The target is an archaeal protein containing a DUF504 domain, and the binder is an antibody Fv.

Target sequence: MSTPRELLNRIKWSVSPSLEDVLVYYVDRGAPSDVGCVQGEVIEKLERGLFVLKGGTHIPYHRIFRIEHRGTPIYYREDKDPRAKPPRS

Starting design: VH: EVQLLQSGAELVRPGALVKLSCKASGFSLDDAAIHWVKQRPEQGLEWFGWILPGDGMTIYDPKFQGKASITADTSSNTAYLQLSSLTSEDTAVYYCAGVYEEDLDKVYWGQGTSVTVSS VL: DVLMTQTPLSLPVSLGDQASISCRSSQSLLYSNGNNYLEWYLQKPGQSPKLLIYKASNRASGVPDRFSGSGSGTDFTLKISRVEAEDLGVYYCFQSDVYSHTFGGGTKLEIK

Backbone model:
């Protein structure tokens, strides 16, 4: 399975337009449902261990649990999705 | 400005190896991607791979795995294409095409390098 | 791979004629955002390819308005309203949506 970093770079650096058609979902403690979501056009830079938003926020790739490209999910880790709560034991 | 200057024509024998270069000027390969496209004589264009030199990531068309090796040296601002086990099917013009960070909506093409494989 | 089929393979014209080139993809290039991710390139004799149209209908910078792109889904058309000598060459449609990226087979625009 390709990593989130690899998938985002494949989209950004294609001969087609950049990340504008991407949605990135990540674990964000304290946000509603502990989920953050950003559109690709607010991503300023893809660094080695993290991505940087316009406005300066740094988010590690390992927090990403879902990526959608043009409405289609291309990456999903259900085991990391705060909204996909595991059964209580 | 922005330019990609490719190395000169190659005349090589079957079974040989050739390494082509694509030197960038006006931008840094640390902030760019370099795509490679093949065009056989009197035929169309065929994309076969790219490299993100600042990252080191490469993608190949499966048909070119083992035939092509795409590399880059960011200190010399040059991308390379190595072709191995050459046959007549490898006779073509090889283009590099660049996308760079500050101008992501444009693609910059090199002038092409002609490779002729002759026995 | 996404197969890109162009017709015709050769298009002889007189200068000043309208020209029309068709491209058909083996899968839809239309997405839920409303965009079609298809490009048109021109390769003039002895030159590198040059982008003409992106997202099916948007002219690239410096491209004359006699060039127009249209179509959606799997069927796309490039039109040249009045062919000039500088328009001669081979036209390619191209998708970079799916790896591997693929070009159409080309349409040679030439003087009749």
């Amino acid at each position: 399975m390709s990593t989130p970093r690899e998938l985002l770079n494949r989209i950004k650096w294609s001969v087609s337009p950049s990340l504008e058609d991407v949605l990135v979902y990540y674990v964000d403690r304290g946000a509603p449902s502990d989920v953050g979501c950003v559109q690709g056009e607010v991503i300023e830079k893809l660094e080695r261990g993290l991505f940087v938003l316009k406005g300066g926020t740094h988010i590690p790739y390992h927090r990403i649990f879902r990526i959608e490209h043009r409405g289609t999910p291309i990456y999903y880790r259900e085991d990391k999705d705060p909204r996909a709560k595991p059964p209580r034991s | 400005e922005v330019q990609l200057l490719q190395s000169g024509a190659e005349l090589v024998r079957p079974g040989a190896l050739v390494k082509l270069s694509c030197k960038a000027s006006g931008f840094s390969l640390d902030d760019a991607a370099i795509h490679w496209v093949k065009q056989r004589p009197e035929q169309g264009l065929e994309w076969f791979g790219w490299i993100l030199p600042g990252d080191g990531m490469t993608i190949y068309d499966p048909k070119f795995q083992g035939k092509a090796s795409i590399t880059a040296d960011t200190s010399s601002n040059t991308a390379y294409l190595q072709l191995s086990s050459l046959t007549s099917e490898d006779t073509a013009v090889y283009y590099c095409a660049g996308v760079y960070e500050e101008d992501l909506d444009k693609v910059y093409w090199g002038q092409g390098t002609s490779v002729t494989v002759s026995s | 791979d996404v197969l890109m089929t162009q017709t015709p393979l050769s298009l002889p014209v007189s200068l000043g004629d309208q020209a029309s080139i068709s491209c058909r993809s083996s899968q839809s290039l239309l997405y839920s955002n409303g965009n079609n991710y298809l490009e048109w390139y021109l390769q003039k004799p002895g030159q590198s390819p040059k982008l003409l149209i992106y997202k099916a209908s948007n002219r690239a910078s410096g491209v004359p308005d006699r060039f127009s792109g249209s179509g959606s889904g799997t069927d796309f058309t490039l039109k040249i309203s009045r062919v000039e000598a500088e328009d001669l060459g081979v036209y390619y449609c191209f998708q970079s949506d799916v790896y591997s990226h693929t070009f159409g087979g080309g349409t040679k625009l030439e003087i009749k």

The site comprises a helix running from R5 to S14, the following loop through D21, and a separate segment around R70. Binder residues carry the prefix H: (heavy chain) or L: (light chain), target residues carry none, and numbering is sequential along each chain. All structures and binding outcomes are computed, not measured. Each candidate is built on and compared with the baseline, the best design so far.

The first candidate combines H:A32P, H:D55L and H:L104Y. H:A32 grazes W13, H:D55 forms a salt bridge with R5, and H:L104 packs against K12 and W13. The candidate is expected to be a weaker binder. It yields no reliable pose, and although leucine cannot keep the salt bridge, no single substitution can be blamed.

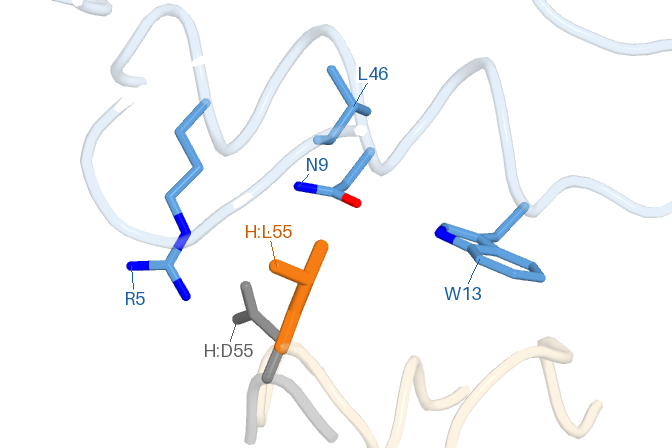
H:D55L is overlaid on the baseline pose near R5, N9 and W13, with the old side chain gray, the new one orange and target residues blue. Here and below, any dashes link polar atoms that lie close in one sampled model; the text goes by what most predictions agree on, which may be fewer bonds.

H:A33V and L:Y31F alter residues that rest against W13 and R70, respectively. The pair is predicted to be deleterious. No dependable pose emerges, so crowding beside W13 and loss of the tyrosine hydroxyl both remain possible causes.

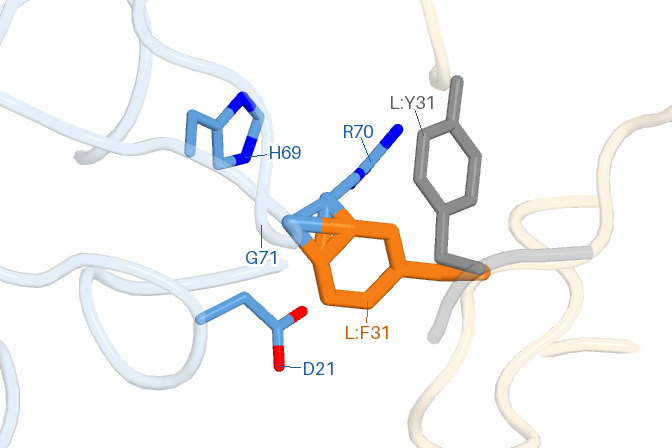
L:Y31F is shown with D21, H69, R70 and G71.

L:V98P replaces a CDR-L3 valine that has no consistent target contact. This candidate is a far better predicted binder and becomes the baseline. The proline packs against I11 and H69, while L:Y99 reaches L7 and H:M57 shifts from R10 to N9. The ring probably stiffens the loop in a shape that fits the target, outweighing the loss of the L:D97 salt bridge to R70 and the L:Y99 hydrogen bond to the R10 backbone.

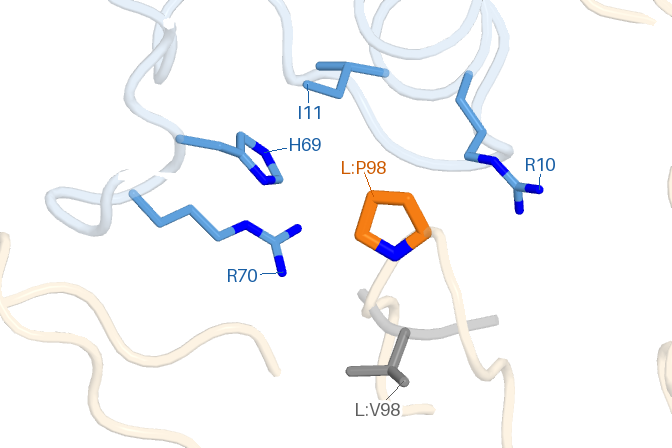
L:V98P is shown with R10, I11, H69 and R70.

The next candidate carries H:D31Y, H:W50D and H:V99D. H:D31 lies at the edge of W13 and K45, H:W50 packs against R10 and W13, and H:V99 also contacts W13. A much weaker binder is expected. H:Y31 packs against W13 and H:D50 pairs with R10, but H:D99 makes only glancing contacts and H:H35 loses its hydrogen bond to the W13 backbone. Replacing nonpolar surface around the tryptophan with carboxylates plausibly costs more than the new salt bridge returns.

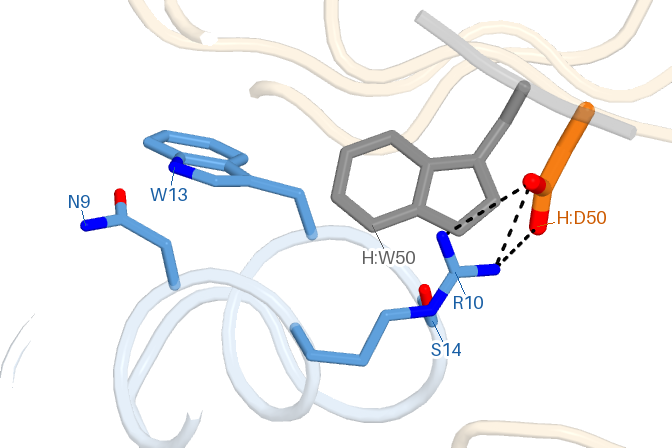
H:W50D is shown with N9, R10, W13 and S14.

L:F94L shrinks a side chain that packs against V15. The substitution is predicted to be neutral and is not retained. Leucine makes no lasting target contact, and L:S96 loses its hydrogen bond to S16, suggesting that both interactions are dispensable here.

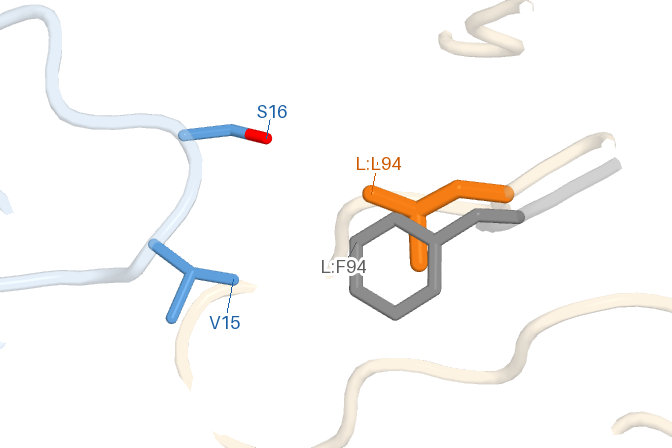
L:F94L is shown with V15 and S16.

H:A32G trims a residue that only brushes W13, and L:P98V removes the proline lying against I11 and H69. The result is a far poorer predicted binder. Glycine still brushes W13, but the valine disengages and L:Y99 leaves L7, even as the L:D97 salt bridge returns. This largely reverses the earlier changes and implicates the proline, although the glycine may contribute.

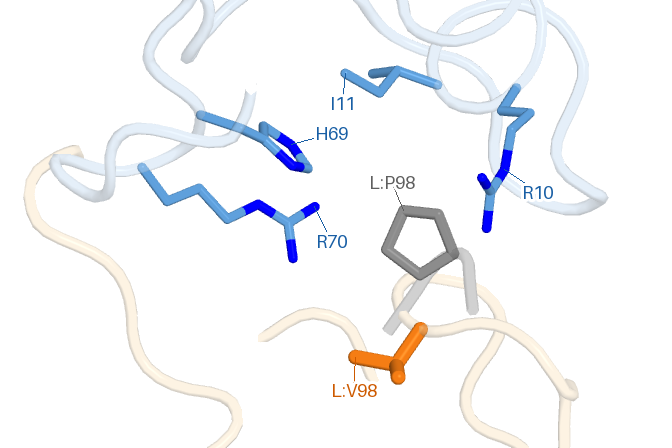
L:P98V is shown with R10, I11, H69 and R70.

H:E101Y replaces a CDR-H3 glutamate that forms a salt bridge with K12 and packs against W13. It is predicted to be strongly deleterious. The tyrosine only skims W13, and a new hydrogen bond from L:H101 to S14 does not compensate. The likely cause is the loss of a negative charge facing K12.

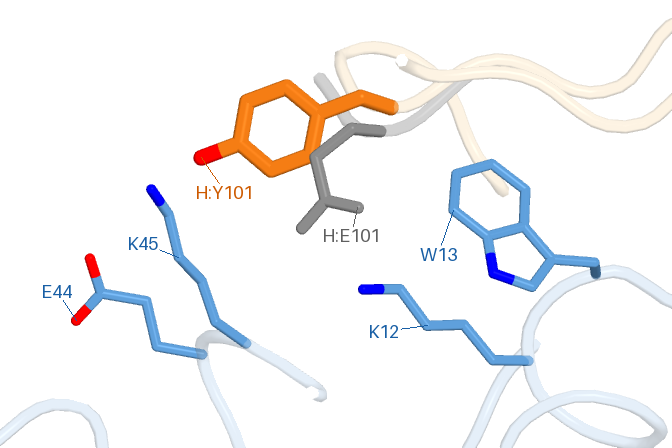
H:E101Y is shown with K12, W13, E44 and K45.

L:N33D and L:Y37R change CDR-L1 residues that both lie against R70, with L:Y37 also packing against and hydrogen bonding to D21. This candidate is expected to be a much weaker binder. Its pose is uncertain. An arginine beside R70 could be repelled despite the nearby D21, but the two effects cannot be separated.

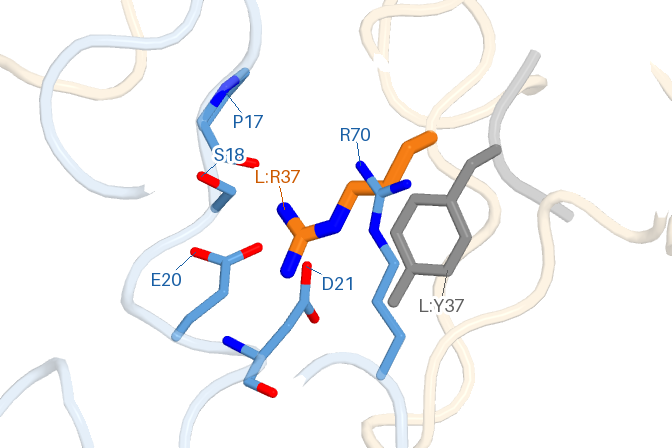
L:Y37R is overlaid on the baseline pose near E20, D21 and R70.

L:S32K replaces a serine that hydrogen bonds to the backbone of R70 and G71. Predicted binding is essentially unchanged, and the baseline stands. The lysine rests against G71, and L:N33 gains a backbone-to-backbone hydrogen bond with R70, which may offset the lost serine bonds.

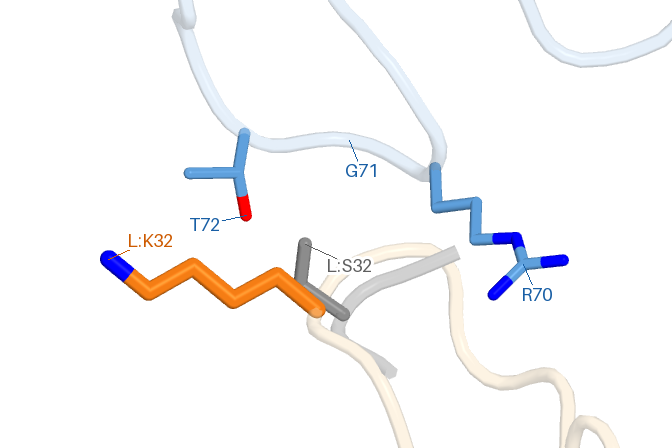
L:S32K is shown with R70, G71 and T72.

H:D105L alters a CDR-H3 residue in marginal contact with P17. The change is predicted to be neutral and is set aside. The leucine is equally peripheral, which probably explains why removing the charge matters little.

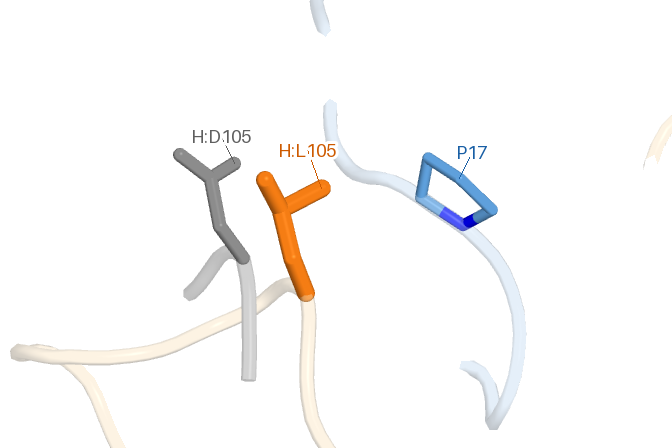
H:D105L is shown with P17.

Another candidate combines L:F94L, L:S96L and L:D97M. L:F94 packs against V15, L:S96 hydrogen bonds to S16 and through its backbone to R70, and L:D97 now only grazes R70. It is a poorer predicted binder. None of the new side chains engages firmly, and H:H35 loses its contacts with W13, S14 and V15, while CDR-H3 gains packing against P17. Because L:F94L alone is neutral, the other substitutions or the combination probably unsettle this polar region.

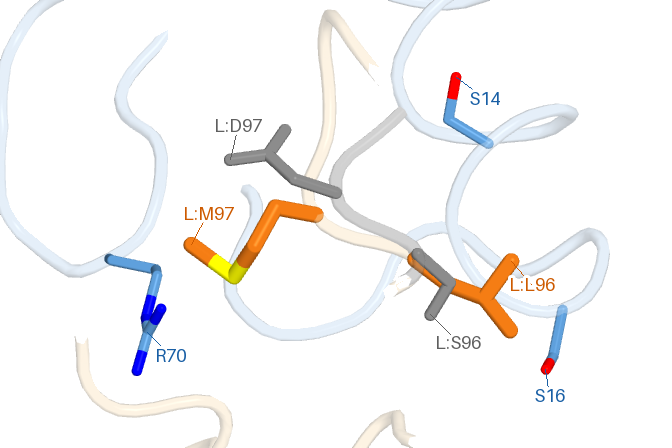
L:S96L and L:D97M are shown with S14, S16 and R70, with the baseline binder overlaid on the new pose.

L:Y31D replaces a tyrosine that packs against R70. A much weaker binder is predicted. The aspartate still touches R70 but sits close to the like-charged D21. Repulsion and the loss of the aromatic ring are both plausible causes.

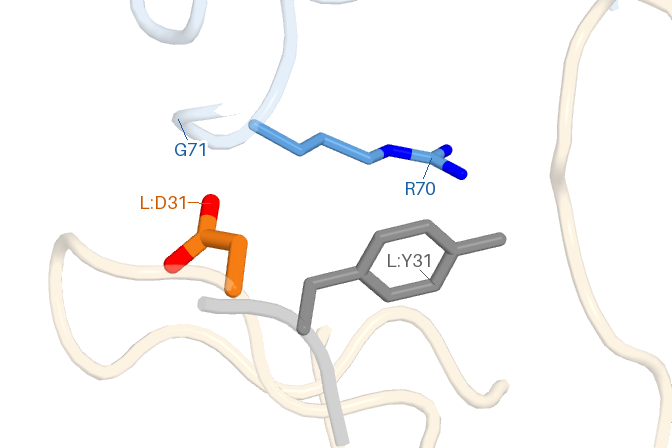
L:Y31D is shown with R70 and G71.

H:A33L, H:E101D and L:F94M are introduced together. H:A33 and H:E101 contact W13, the latter also pairing with K12, and L:F94 contacts V15. The set is predicted to be highly deleterious, and no trustworthy pose results. Leucine may crowd W13, or the shorter aspartate may fall short of K12, but neither is tested alone.

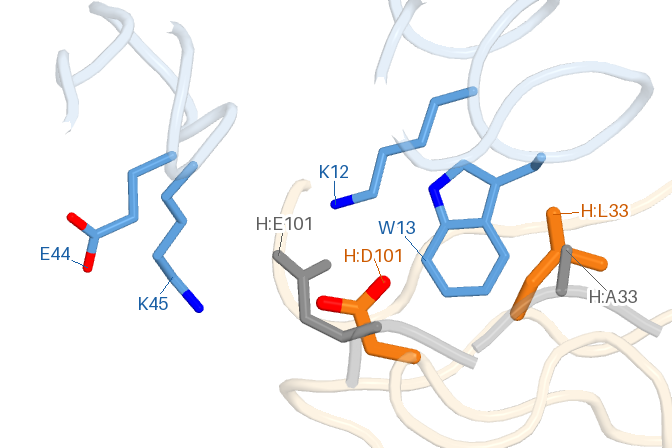
H:E101D and H:A33L are shown with K12, W13, E44 and K45.

The following candidate carries L:S32G, L:D97T and L:Y99F. L:S32 bonds to the backbone of R70 and G71, L:D97 is at the fringe of R70, and L:Y99 packs against L7 and R10. It is expected to be a stronger binder, and all three substitutions enter the baseline. L:G32 and L:N33 form backbone-to-backbone hydrogen bonds with R70, L:F99 adds contact with S2, and L:T97 stays peripheral, while L:S96 loses its bond to S16. Glycine may ease the approach of CDR-L1 and phenylalanine may suit the nonpolar L7, though their shares are unknown.

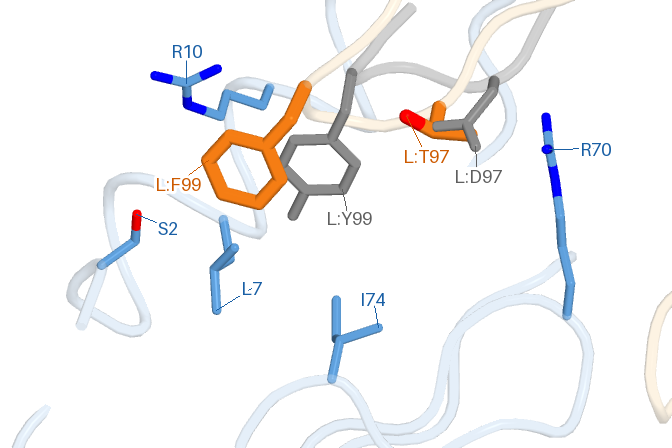
L:Y99F and L:D97T are shown with S2, L7, R10, R70 and I74.

L:N33W is paired with L:P98I. L:N33 packs against R70 and bonds to its backbone, while L:P98 contacts R10, I11 and H69 and makes a backbone hydrogen bond to R10. The candidate is a far poorer predicted binder, with no well-defined pose. This agrees with the earlier preference for proline, although the bulky tryptophan could also obstruct R70.

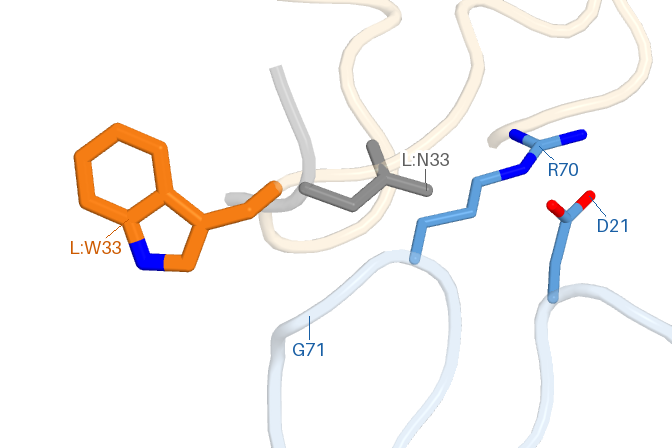
L:N33W is overlaid on the baseline pose near D21, R70 and G71.

H:V99K and L:S96D replace a valine that packs against W13 and a serine whose backbone bonds to R70. The pair is predicted to be beneficial and joins the baseline. H:K99 keeps the W13 packing and hydrogen bonds to S18 and the V15 backbone. L:D96 keeps the backbone bond, adds a salt bridge to R70, contacts V15 and bonds to the S16 backbone. Salt bridges also appear from H:D31 to K45 and from L:K55 to D21, while H:H35 and H:V107 release V15 and L:E39 loses a bond to S16. Both new side chains seem to match the polar groups around them, but neither is tested alone.

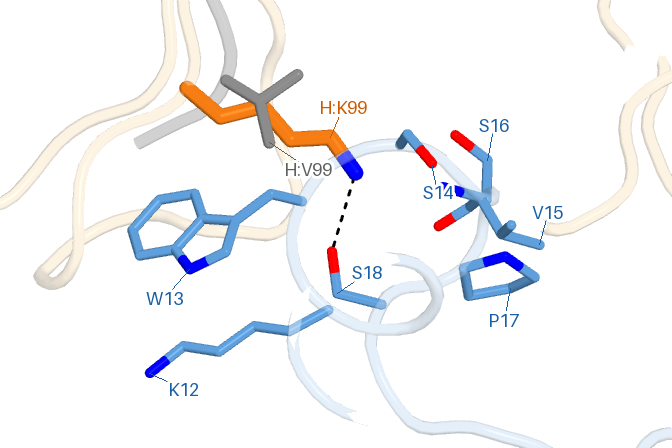
H:V99K is shown with W13, V15, S16 and S18.

H:Y100L changes a CDR-H3 residue that makes little contact with W13. It is predicted to be neutral and is not kept. The leucine is similarly marginal, and new contacts, including those of H:D105 with P17 and S18, may balance the loss of the H:D31 salt bridge.

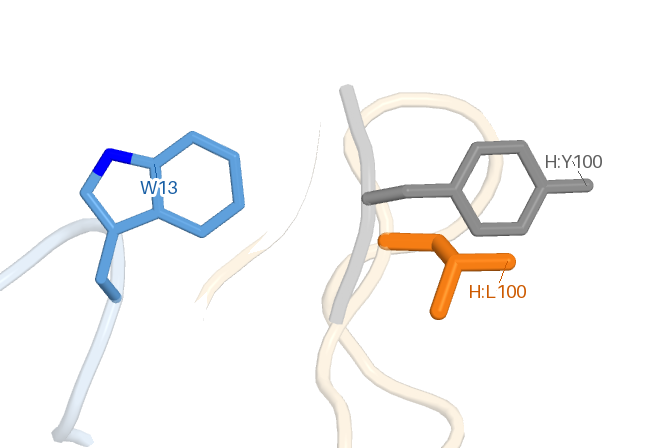
H:Y100L is shown with W13.

The best design carries H:V99K, L:S32G, L:S96D, L:D97T, L:P98 in place of valine, and L:Y99F. It is expected to be a much stronger binder than the starting design, and its interface is modelled with confidence.

Final design: VH: EVQLLQSGAELVRPGALVKLSCKASGFSLDDAAIHWVKQRPEQGLEWFGWILPGDGMTIYDPKFQGKASITADTSSNTAYLQLSSLTSEDTAVYYCAGKYEEDLDKVYWGQGTSVTVSS VL: DVLMTQTPLSLPVSLGDQASISCRSSQSLLYGNGNNYLEWYLQKPGQSPKLLIYKASNRASGVPDRFSGSGSGTDFTLKISRVEAEDLGVYYCFQDTPFSHTFGGGTKLEIK

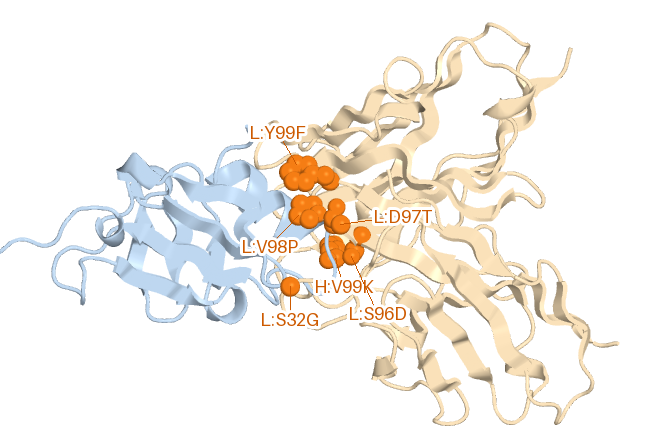
The final complex is shown with the target pale blue, the binder pale orange and the side chains that differ from the start as orange spheres.

The predictions favor a binder that encloses W13 with the heavy chain and holds R70 with the light chain. Around W13, the favored design has a small H:A33, nonpolar surface from H:W50, H:L52 and H:L104, and a backbone hydrogen bond from H:H35. R70 is met by the rings of L:Y31 and L:Y37 and by the CDR-L1 backbone. The clearest single-position preferences are proline at L:98, against R10 and H69, glutamate over tyrosine at H:101, facing K12, and tyrosine over aspartate at L:31. Lysine at H:99 with aspartate at L:96 suits the V15 to S18 loop and R70, while glycine at L:32, threonine at L:97 and phenylalanine at L:99 are supported as a group. L:94, H:100 and H:105 each tolerate leucine without predicted gain.

The predictions argue against removing the proline or the charge facing K12, and against placing an acid at L:31, near D21. With less certainty, since the substitutions come in combination, they also disfavor enlarging H:A33, putting aspartates at H:50 and H:99, placing bulky or positive residues beside R70, and making L:96 and L:97 hydrophobic.